# Mutations in a minibinder against a Marinobacterium oxygenase

The target was a 2OG-Fe(II) oxygenase superfamily protein from an unclassified Marinobacterium, possibly a single domain of it. Its site spanned strands and loops rich in arginine and lysine, and the binder was a 63-residue, two-helix minibinder.

Target sequence: MSSRINVELIEDFLSSSEADELLMELTNTLEWRQESITLYGKSHPIPRLQCFVASKGVSYRYSNLTMEGSGFPSILESIKDKIESTANHTFNAVLCNLYRDGHDSMGWHSDNEPELGEQPVIASLSLGSSRTFRFRDLKSRKETVDFELSHGSLLIMNAGVQESWEHSVPKRLRVKQPRINLTFRLIDPAR

Starting binder: MKKLSDKDSIEIQDAFQNAMGGLFEKILKIAEKNGNEELFEFGFELKKRVEKAFFKRLKKFID

This is the structural model for those sequences.
Amino acid sequence: MSSRINVELIEDFLSSSEADELLMELTNTLEWRQESITLYGKSHPIPRLQCFVASKGVSYRYSNLTMEGSGFPSILESIKDKIESTANHTFNAVLCNLYRDGHDSMGWHSDNEPELGEQPVIASLSLGSSRTFRFRDLKSRKETVDFELSHGSLLIMNAGVQESWEHSVPKRLRVKQPRINLTFRLIDPAR
Amino acid sequence: MKKLSDKDSIEIQDAFQNAMGGLFEKILKIAEKNGNEELFEFGFELKKRVEKAFFKRLKKFID
């Protein structure tokens, strides 16, 4: 009914030209890889490309791998600073997702790794093609709430969202151009 | 060939993804509960093959 999801969407966070520049730079400079999940000893590639970036000394555990941050490239440091000012929160890592076209997708999940702590604040910057970002209640898994995340938009998922909701990005055959999503988070090394 | 509107295209794709996702989630949950690797693989391969076929065939009404 009224929004039950503690999110804030800023549709014009970056201008078109700022978003275009960032999209081109990140596409060409980040080391995009197709990661896999391991289930019952078998590897299954995820339907998108990823790149993990974090401050030096930040460790992150993902799919039985420990990744260590090697620092932010200056373009990502600059955008992180802007996002921190807007969200009034500190971030030290970003998981970058590249959806090559509408065949790439993201299945239902919450951002709930232990390193994120309780009630994490996640800031998600979108570049390129608009994609549906869909929430569903974690327990019932019924009704969905959709957001269209357009070029240069920032979605701030505030405290409580990851504990009550799952999110996904469904496939969209008509989407022919890529989308990059930058999902900023605070990783606590003591966790 | 008559192409789907944007709205109808999204509606059909969402209907399929919701139904297929629900089936897959059910199969995975049962496989996980029972430690049944074969059932998990069945569900995962079924989802992959059916989704590929559906989107391939739907494409001519979209593109």

All structures and binding outcomes were predicted by computation, not measured. Each variant was built on and compared with the reference, the best design up to that point. Mutations always refer to binder residues.

## 1. Positions 13 and 25

The first variant had isoleucine in place of Gln13 and alanine in place of Glu25. Gln13 had lain against target Arg172 and Leu173, hydrogen-bonding to the latter's backbone, while Glu25 had formed salt bridges with target Arg136 and Arg141.

This variant was predicted to be a much weaker binder than the reference. No reliable pose emerged, but neither new side chain could have supplied those polar bonds.

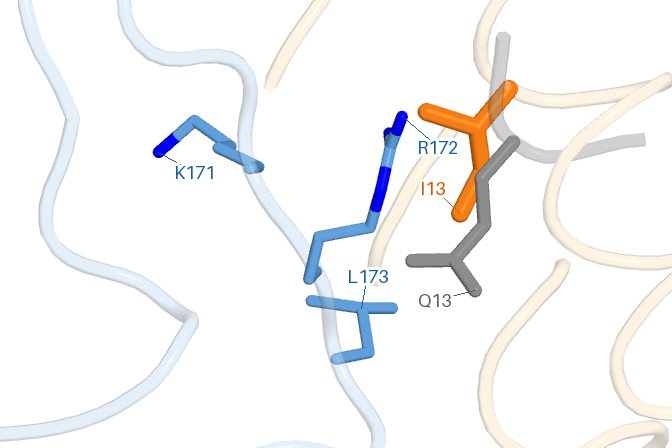
Isoleucine in place of Gln13 near target Lys171, Arg172 and Leu173, with the old side chain gray, the new one orange and target residues blue. Throughout, dashed lines are the polar contacts of just the one model drawn; the text counts only contacts that most of the models share.

## 2. Positions 13 and 24

Glutamate was put in place of Gln13, the neighbor of target Arg172 and Leu173, and glutamine in place of Phe24, which had no consistent target contact.

Against the target, the variant was predicted to perform better, and it became the reference. Glu13 kept the backbone hydrogen bond and added a salt bridge to Arg172, a plausible benefit, although Gln24, still without steady contact, may have contributed. Elsewhere, binder Ser9 gained a hydrogen bond to target Arg174, and binder Glu41 lost its salt bridge to target Lys42.

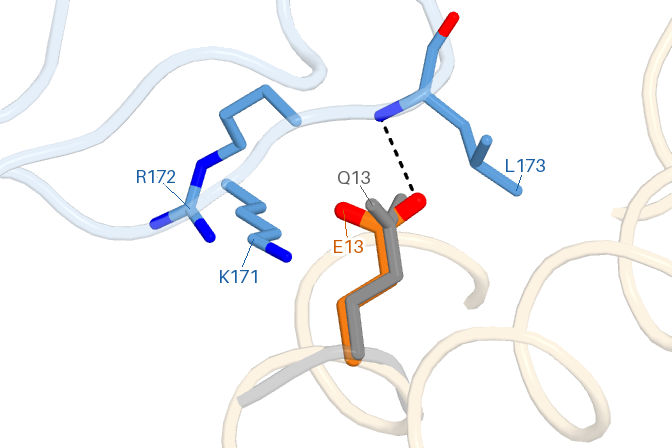
Glutamate in place of Gln13, with target Lys171, Arg172 and Leu173.

## 3. Positions 6 and 37

This variant carried glutamate in place of Asp6, which had packed and paired with target Arg174, and proline in place of Glu37, which had rested on target Tyr40.

With these mutations, affinity was expected to increase, and both were carried forward. Both residues kept their packing, and position 6 lost its salt bridge, so the contacts did not explain the gain. Proline may have suited the start of the second helix.

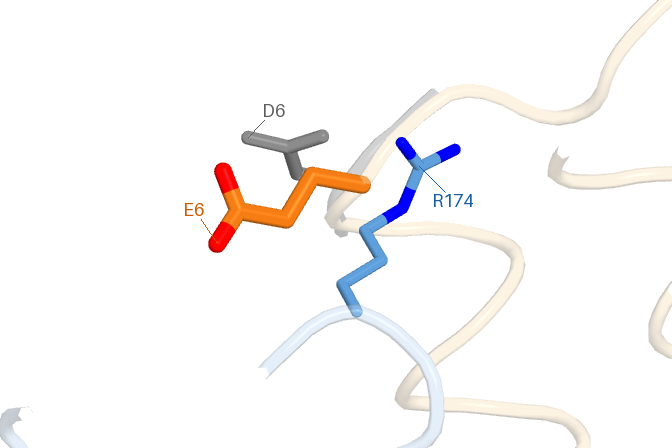
Glutamate in place of Asp6, beside target Arg174.

## 4. Positions 14 and 59

Alanine was introduced in place of Asp14, which had bridged target Arg134 and Arg172, and glutamate in place of Lys59, which had grazed target Leu173.

The predicted outcome was a large loss of binding. Glu59 packed against Leu173, but Ala14 made no steady contact and binder Glu13 also lost its bridge to Arg172. Leaving that arginine without either acidic partner was the likely cost.

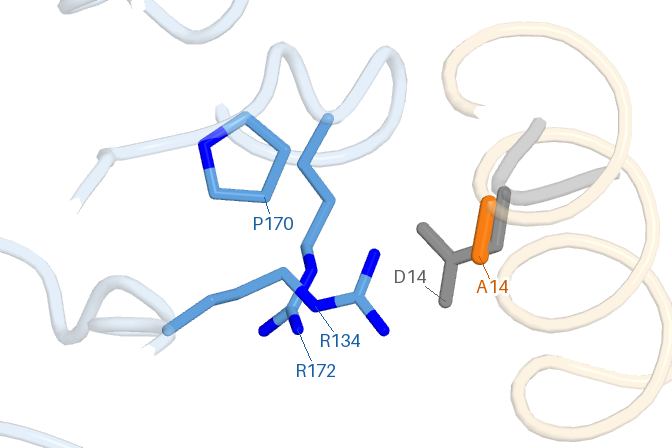
Alanine in place of Asp14, with target Arg134, Pro170 and Arg172.

## 5. Positions 9 and 25

Threonine stood in place of Ser9, a hydrogen-bond partner of target Arg174, and tyrosine in place of Glu25, the counter-charge to target Arg136 and Arg141.

Owing to these mutations, the modelled complex weakened. Thr9 preserved the hydrogen bond, whereas Tyr25 only leaned on Arg141, suggesting that aromatic packing could not replace the salt bridges.

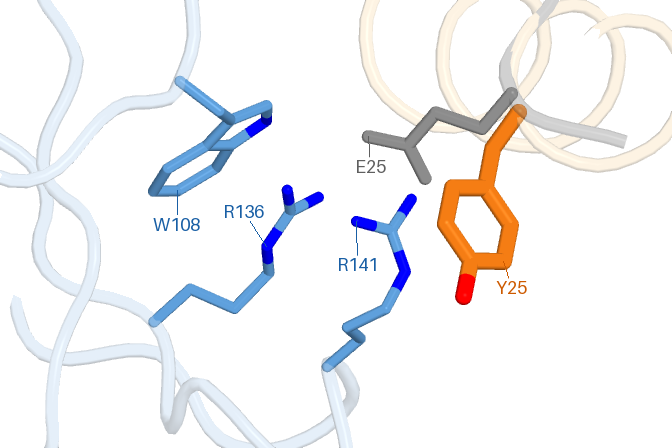
Tyrosine in place of Glu25, with target Trp108, Arg136 and Arg141.

## 6. Positions 10 and 41

The mutations were alanine in place of Ile10, which had packed against target Arg172, and aspartate in place of Glu41, which had touched target Lys42 and hydrogen-bonded to target His44.

The variant was predicted to bind far less strongly. It could not be placed with confidence, although the shorter side chains might have failed to reach their partners.

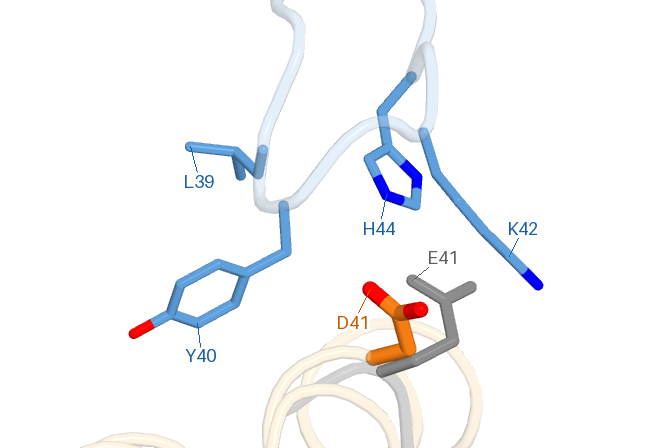
Aspartate in place of Glu41, overlaid on the reference pose near target Leu39, Tyr40, Lys42 and His44.

## 7. Positions 17 and 41

Tyrosine was placed at Gln17, which had packed against target Lys171 and bonded to its backbone, and glutamine in place of Glu41, the partner of target Lys42 and His44.

The result was a much weaker predicted binder than the reference. Tyr17 instead met target Ser168 and Pro170, and Gln41 bonded to the backbone of target Leu39. These new contacts apparently did not compensate for the original ones.

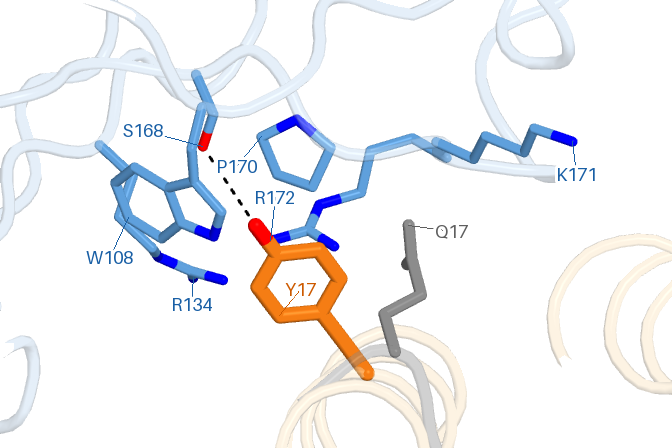
Tyrosine in place of Gln17, with target residues including Ser168, Pro170 and Lys171.

## 8. Positions 5 and 44

This variant had lysine in place of Ser5, whose backbone had bonded to target Arg174, and tyrosine in place of Phe44, which had covered target Leu39 and His44.

It was predicted to perform on par with the reference, which was retained. Lys5 only brushed Arg174, while Tyr44 kept both packing contacts, probably because the aromatic ring was preserved.

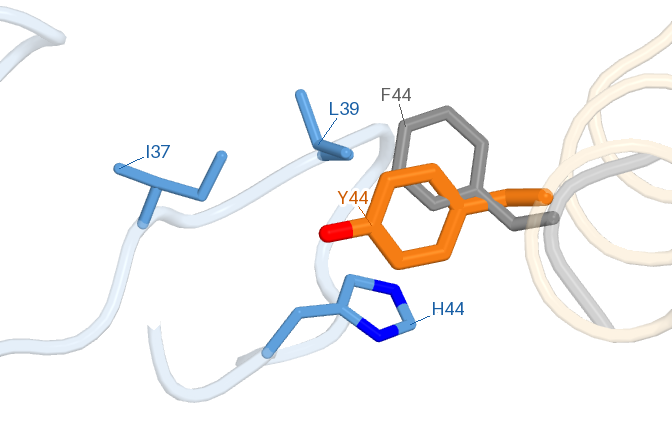
Tyrosine in place of Phe44, with target Ile37, Leu39 and His44.

## 9. Positions 13 and 40

Glutamine was restored in place of Glu13, which had paired with target Arg172, and tyrosine was put in place of Phe40, which had packed against target Leu39 and Tyr40.

Affinity was expected to decrease. The new tyrosine kept its contacts, and Gln13 still bonded to the backbone of target Leu173, but the salt bridge disappeared, as did contacts from binder Glu6 and Ser9 to target Arg174. This again suggested that charge mattered at position 13.

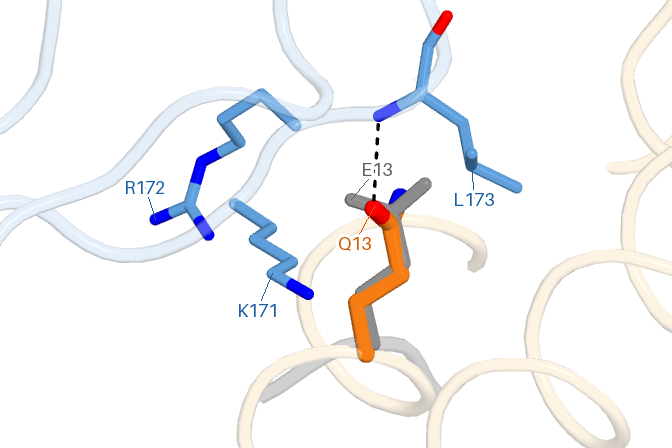
Glutamine in place of Glu13, with target Lys171, Arg172 and Leu173.

## 10. Positions 17 and 32

Aspartate was introduced in place of Gln17, bonded to the backbone of target Lys171, and alanine in place of Glu32, at the fringe of target Tyr40.

The computed outcome was a loss of binding. Ala32 remained peripheral, and Asp17 merely grazed target Arg134. Like tyrosine, aspartate gave up the Lys171 bond, which probably depended on glutamine's length and amide group.

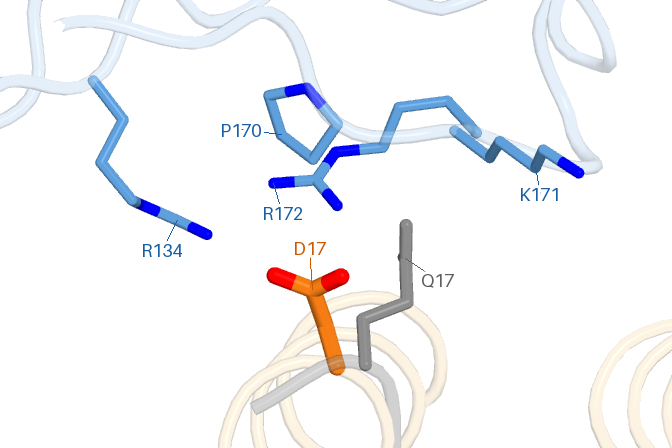
Aspartate in place of Gln17, with target Arg134, Pro170, Lys171 and Arg172.

## 11. Positions 13 and 51

The variant carried asparagine in place of Glu13, which had engaged target Arg172 and Leu173, and aspartate in place of Glu51, which had formed a salt bridge with target Lys171.

The modelled complex weakened sharply. Asn13 bonded to the Lys171 backbone instead, Asp51 scarcely reached that lysine, and binder Lys29 came close to the like-charged target Arg141. Losing both salt bridges was the likely cause.

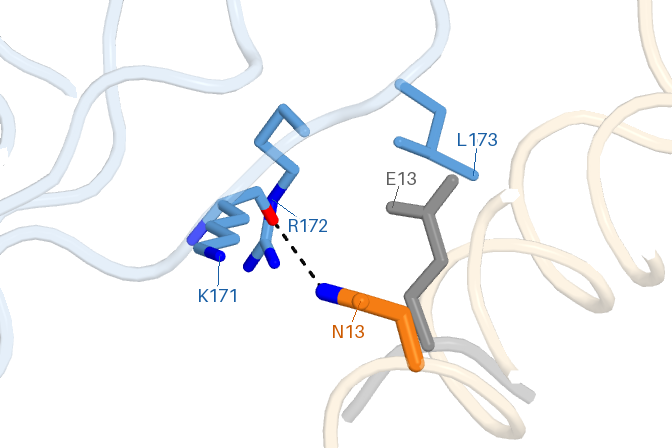
Asparagine in place of Glu13, with target Lys171, Arg172 and Leu173.

## 12. Positions 5 and 25

Threonine stood in place of Ser5, bonded through its backbone to target Arg174, and glutamine in place of Glu25, paired with target Arg136 and Arg141.

The variant was predicted to bind less strongly. Thr5 kept the backbone bond, but Gln25 offered only a hydrogen bond to Arg141. Since glutamine resembles glutamate in size, the missing charge seemed responsible.

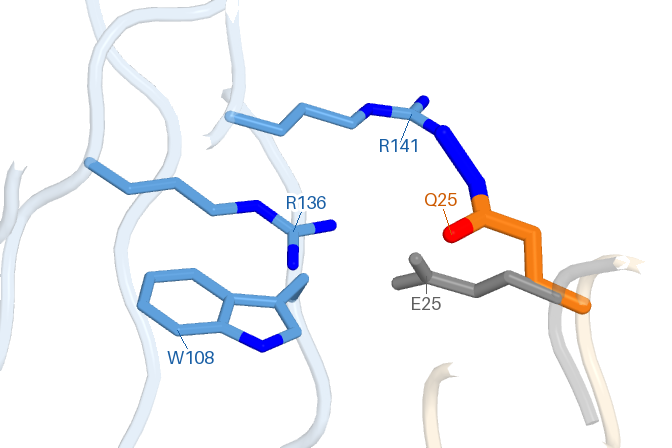
Glutamine in place of Glu25, with target Trp108, Arg136 and Arg141.

## 13. Positions 6 and 58

The mutations were phenylalanine in place of Glu6, which had lain along target Arg174, and alanine in place of Leu58, which had packed against target Leu173.

This variant was a far weaker predicted binder. Phe6 still met Arg174, but binder Ser5 and Ile62 lost hold of it, Ala58 made no steady contact, and binder Glu13 lost its salt bridge. Added bulk, lost hydrophobic cover or both may have unsettled the binder on this loop.

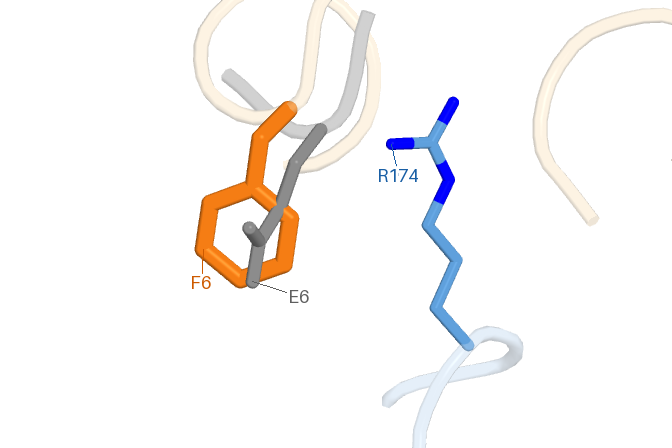
Phenylalanine in place of Glu6, beside target Arg174.

## 14. Positions 51 and 59

Aspartate was put in place of Glu51, the partner of target Lys171, and glutamate in place of Lys59, at the edge of target Leu173.

The variant was predicted to perform better and became the reference. Asp51 held the Lys171 salt bridge this time, and Glu59 formed one with target Lys176, plausibly benefiting from the reversed charge. Both mutations had appeared in much poorer variants, so their effects seemed to depend on the accompanying changes.

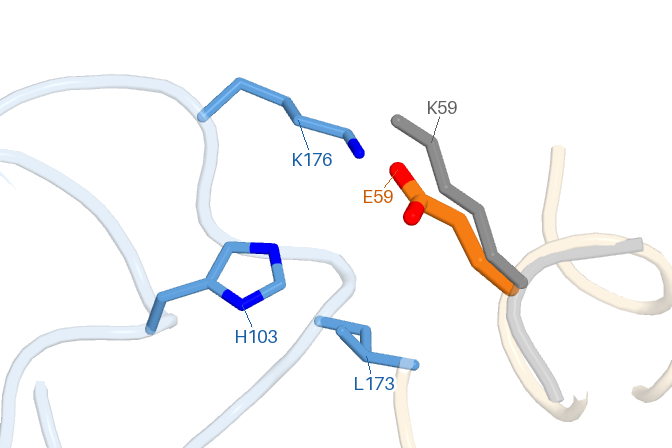
Glutamate in place of Lys59, with target His103, Leu173 and Lys176.

## 15. Positions 4 and 9

This variant had glycine in place of Leu4 and alanine in place of Ser9. Both original residues had hydrogen-bonded to target Arg174, Leu4 through its backbone.

Affinity was expected to fall. Both bonds vanished, along with that of binder Ser5, although binder Met1 now touched Arg174. Alanine lacks the hydroxyl, and glycine may have loosened the N-terminal loop.

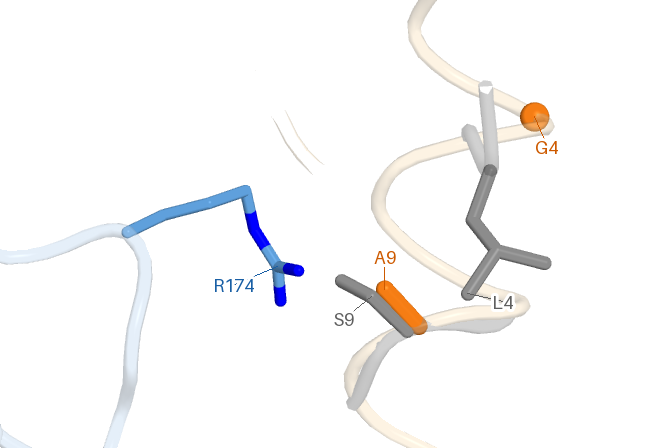
Alanine in place of Ser9 and glycine in place of Leu4, beside target Arg174.

## 16. Positions 6 and 44

Glycine was introduced in place of Glu6, which had rested on target Arg174, and proline in place of Phe44, which had covered target Leu39 and His44.

The predicted outcome was a large loss of binding. Gly6 and Pro44 retained only marginal contact, and binder Pro37, Phe40 and Glu41 each lost an interaction. Besides removing the aromatic ring, proline probably distorted the second helix.

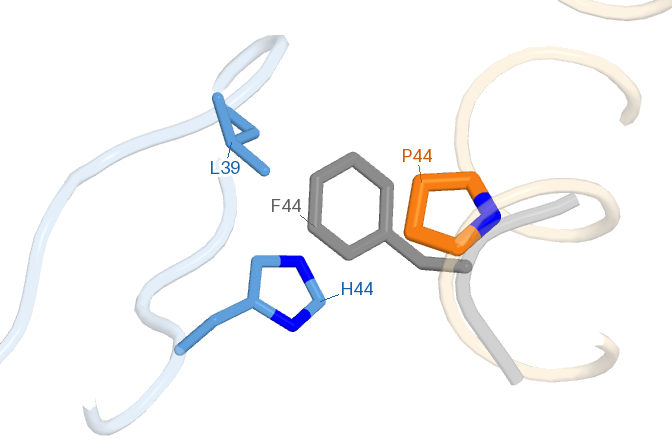
Proline in place of Phe44, with target Leu39 and His44.

## 17. Positions 55 and 62

The variant carried histidine in place of Phe55, which had packed against target Lys171 and Leu173, and tryptophan in place of Ile62, which had touched target Leu173 and Arg174.

The modelled complex weakened greatly. His55 traded Lys171 for target His103. Trp62 kept its partners, but binder Leu4, Ser5 and Ser9 all lost their bonds to Arg174, suggesting that the larger ring disturbed this arginine.

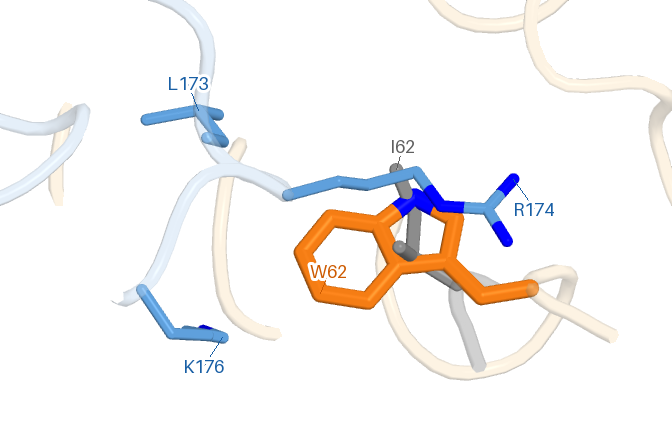
Tryptophan in place of Ile62, with target Leu173, Arg174 and Lys176.

## The best design and what the target favored

Variant 14 was the best overall, predicted to bind far better than the starting design and with a confidently modelled interface. It accumulated Glu6, Glu13, Gln24, Pro37, Asp51 and Glu59.

Final binder: MKKLSEKDSIEIEDAFQNAMGGLQEKILKIAEKNGNPELFEFGFELKKRVDKAFFKRLEKFID

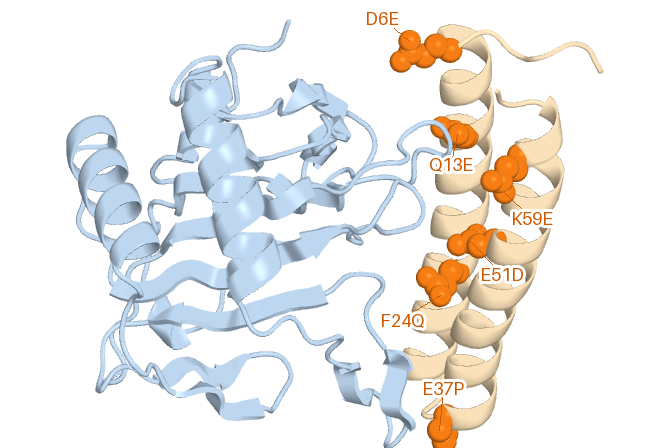
The final complex, with the target pale blue, the binder pale orange and side chains differing from the start as orange spheres.

Because mutations came in pairs, individual preferences remained inferences. The predictions favored acidic binder residues facing the target's positive charges: Glu13 at Arg172, Asp14 at Arg134 and Arg172, Glu25 at Arg136 and Arg141, Asp51 at Lys171, and Glu59 at Lys176. They also favored Gln17 against the target Lys171 backbone, Glu41 at target His44, and Ser9 with the N-terminal backbone around target Arg174.

Packing came from binder Phe55, Leu58 and Ile62 around target Leu173, from Ile10 on target Arg172, and from aromatic rings at binder positions 40 and 44 over target Leu39, with tyrosine apparently tolerated at 44. The predictions argued against neutralizing positions 13, 14 or 25, trimming packing residues to alanine or glycine, adding bulky rings beside target Arg174, and placing proline in mid-helix.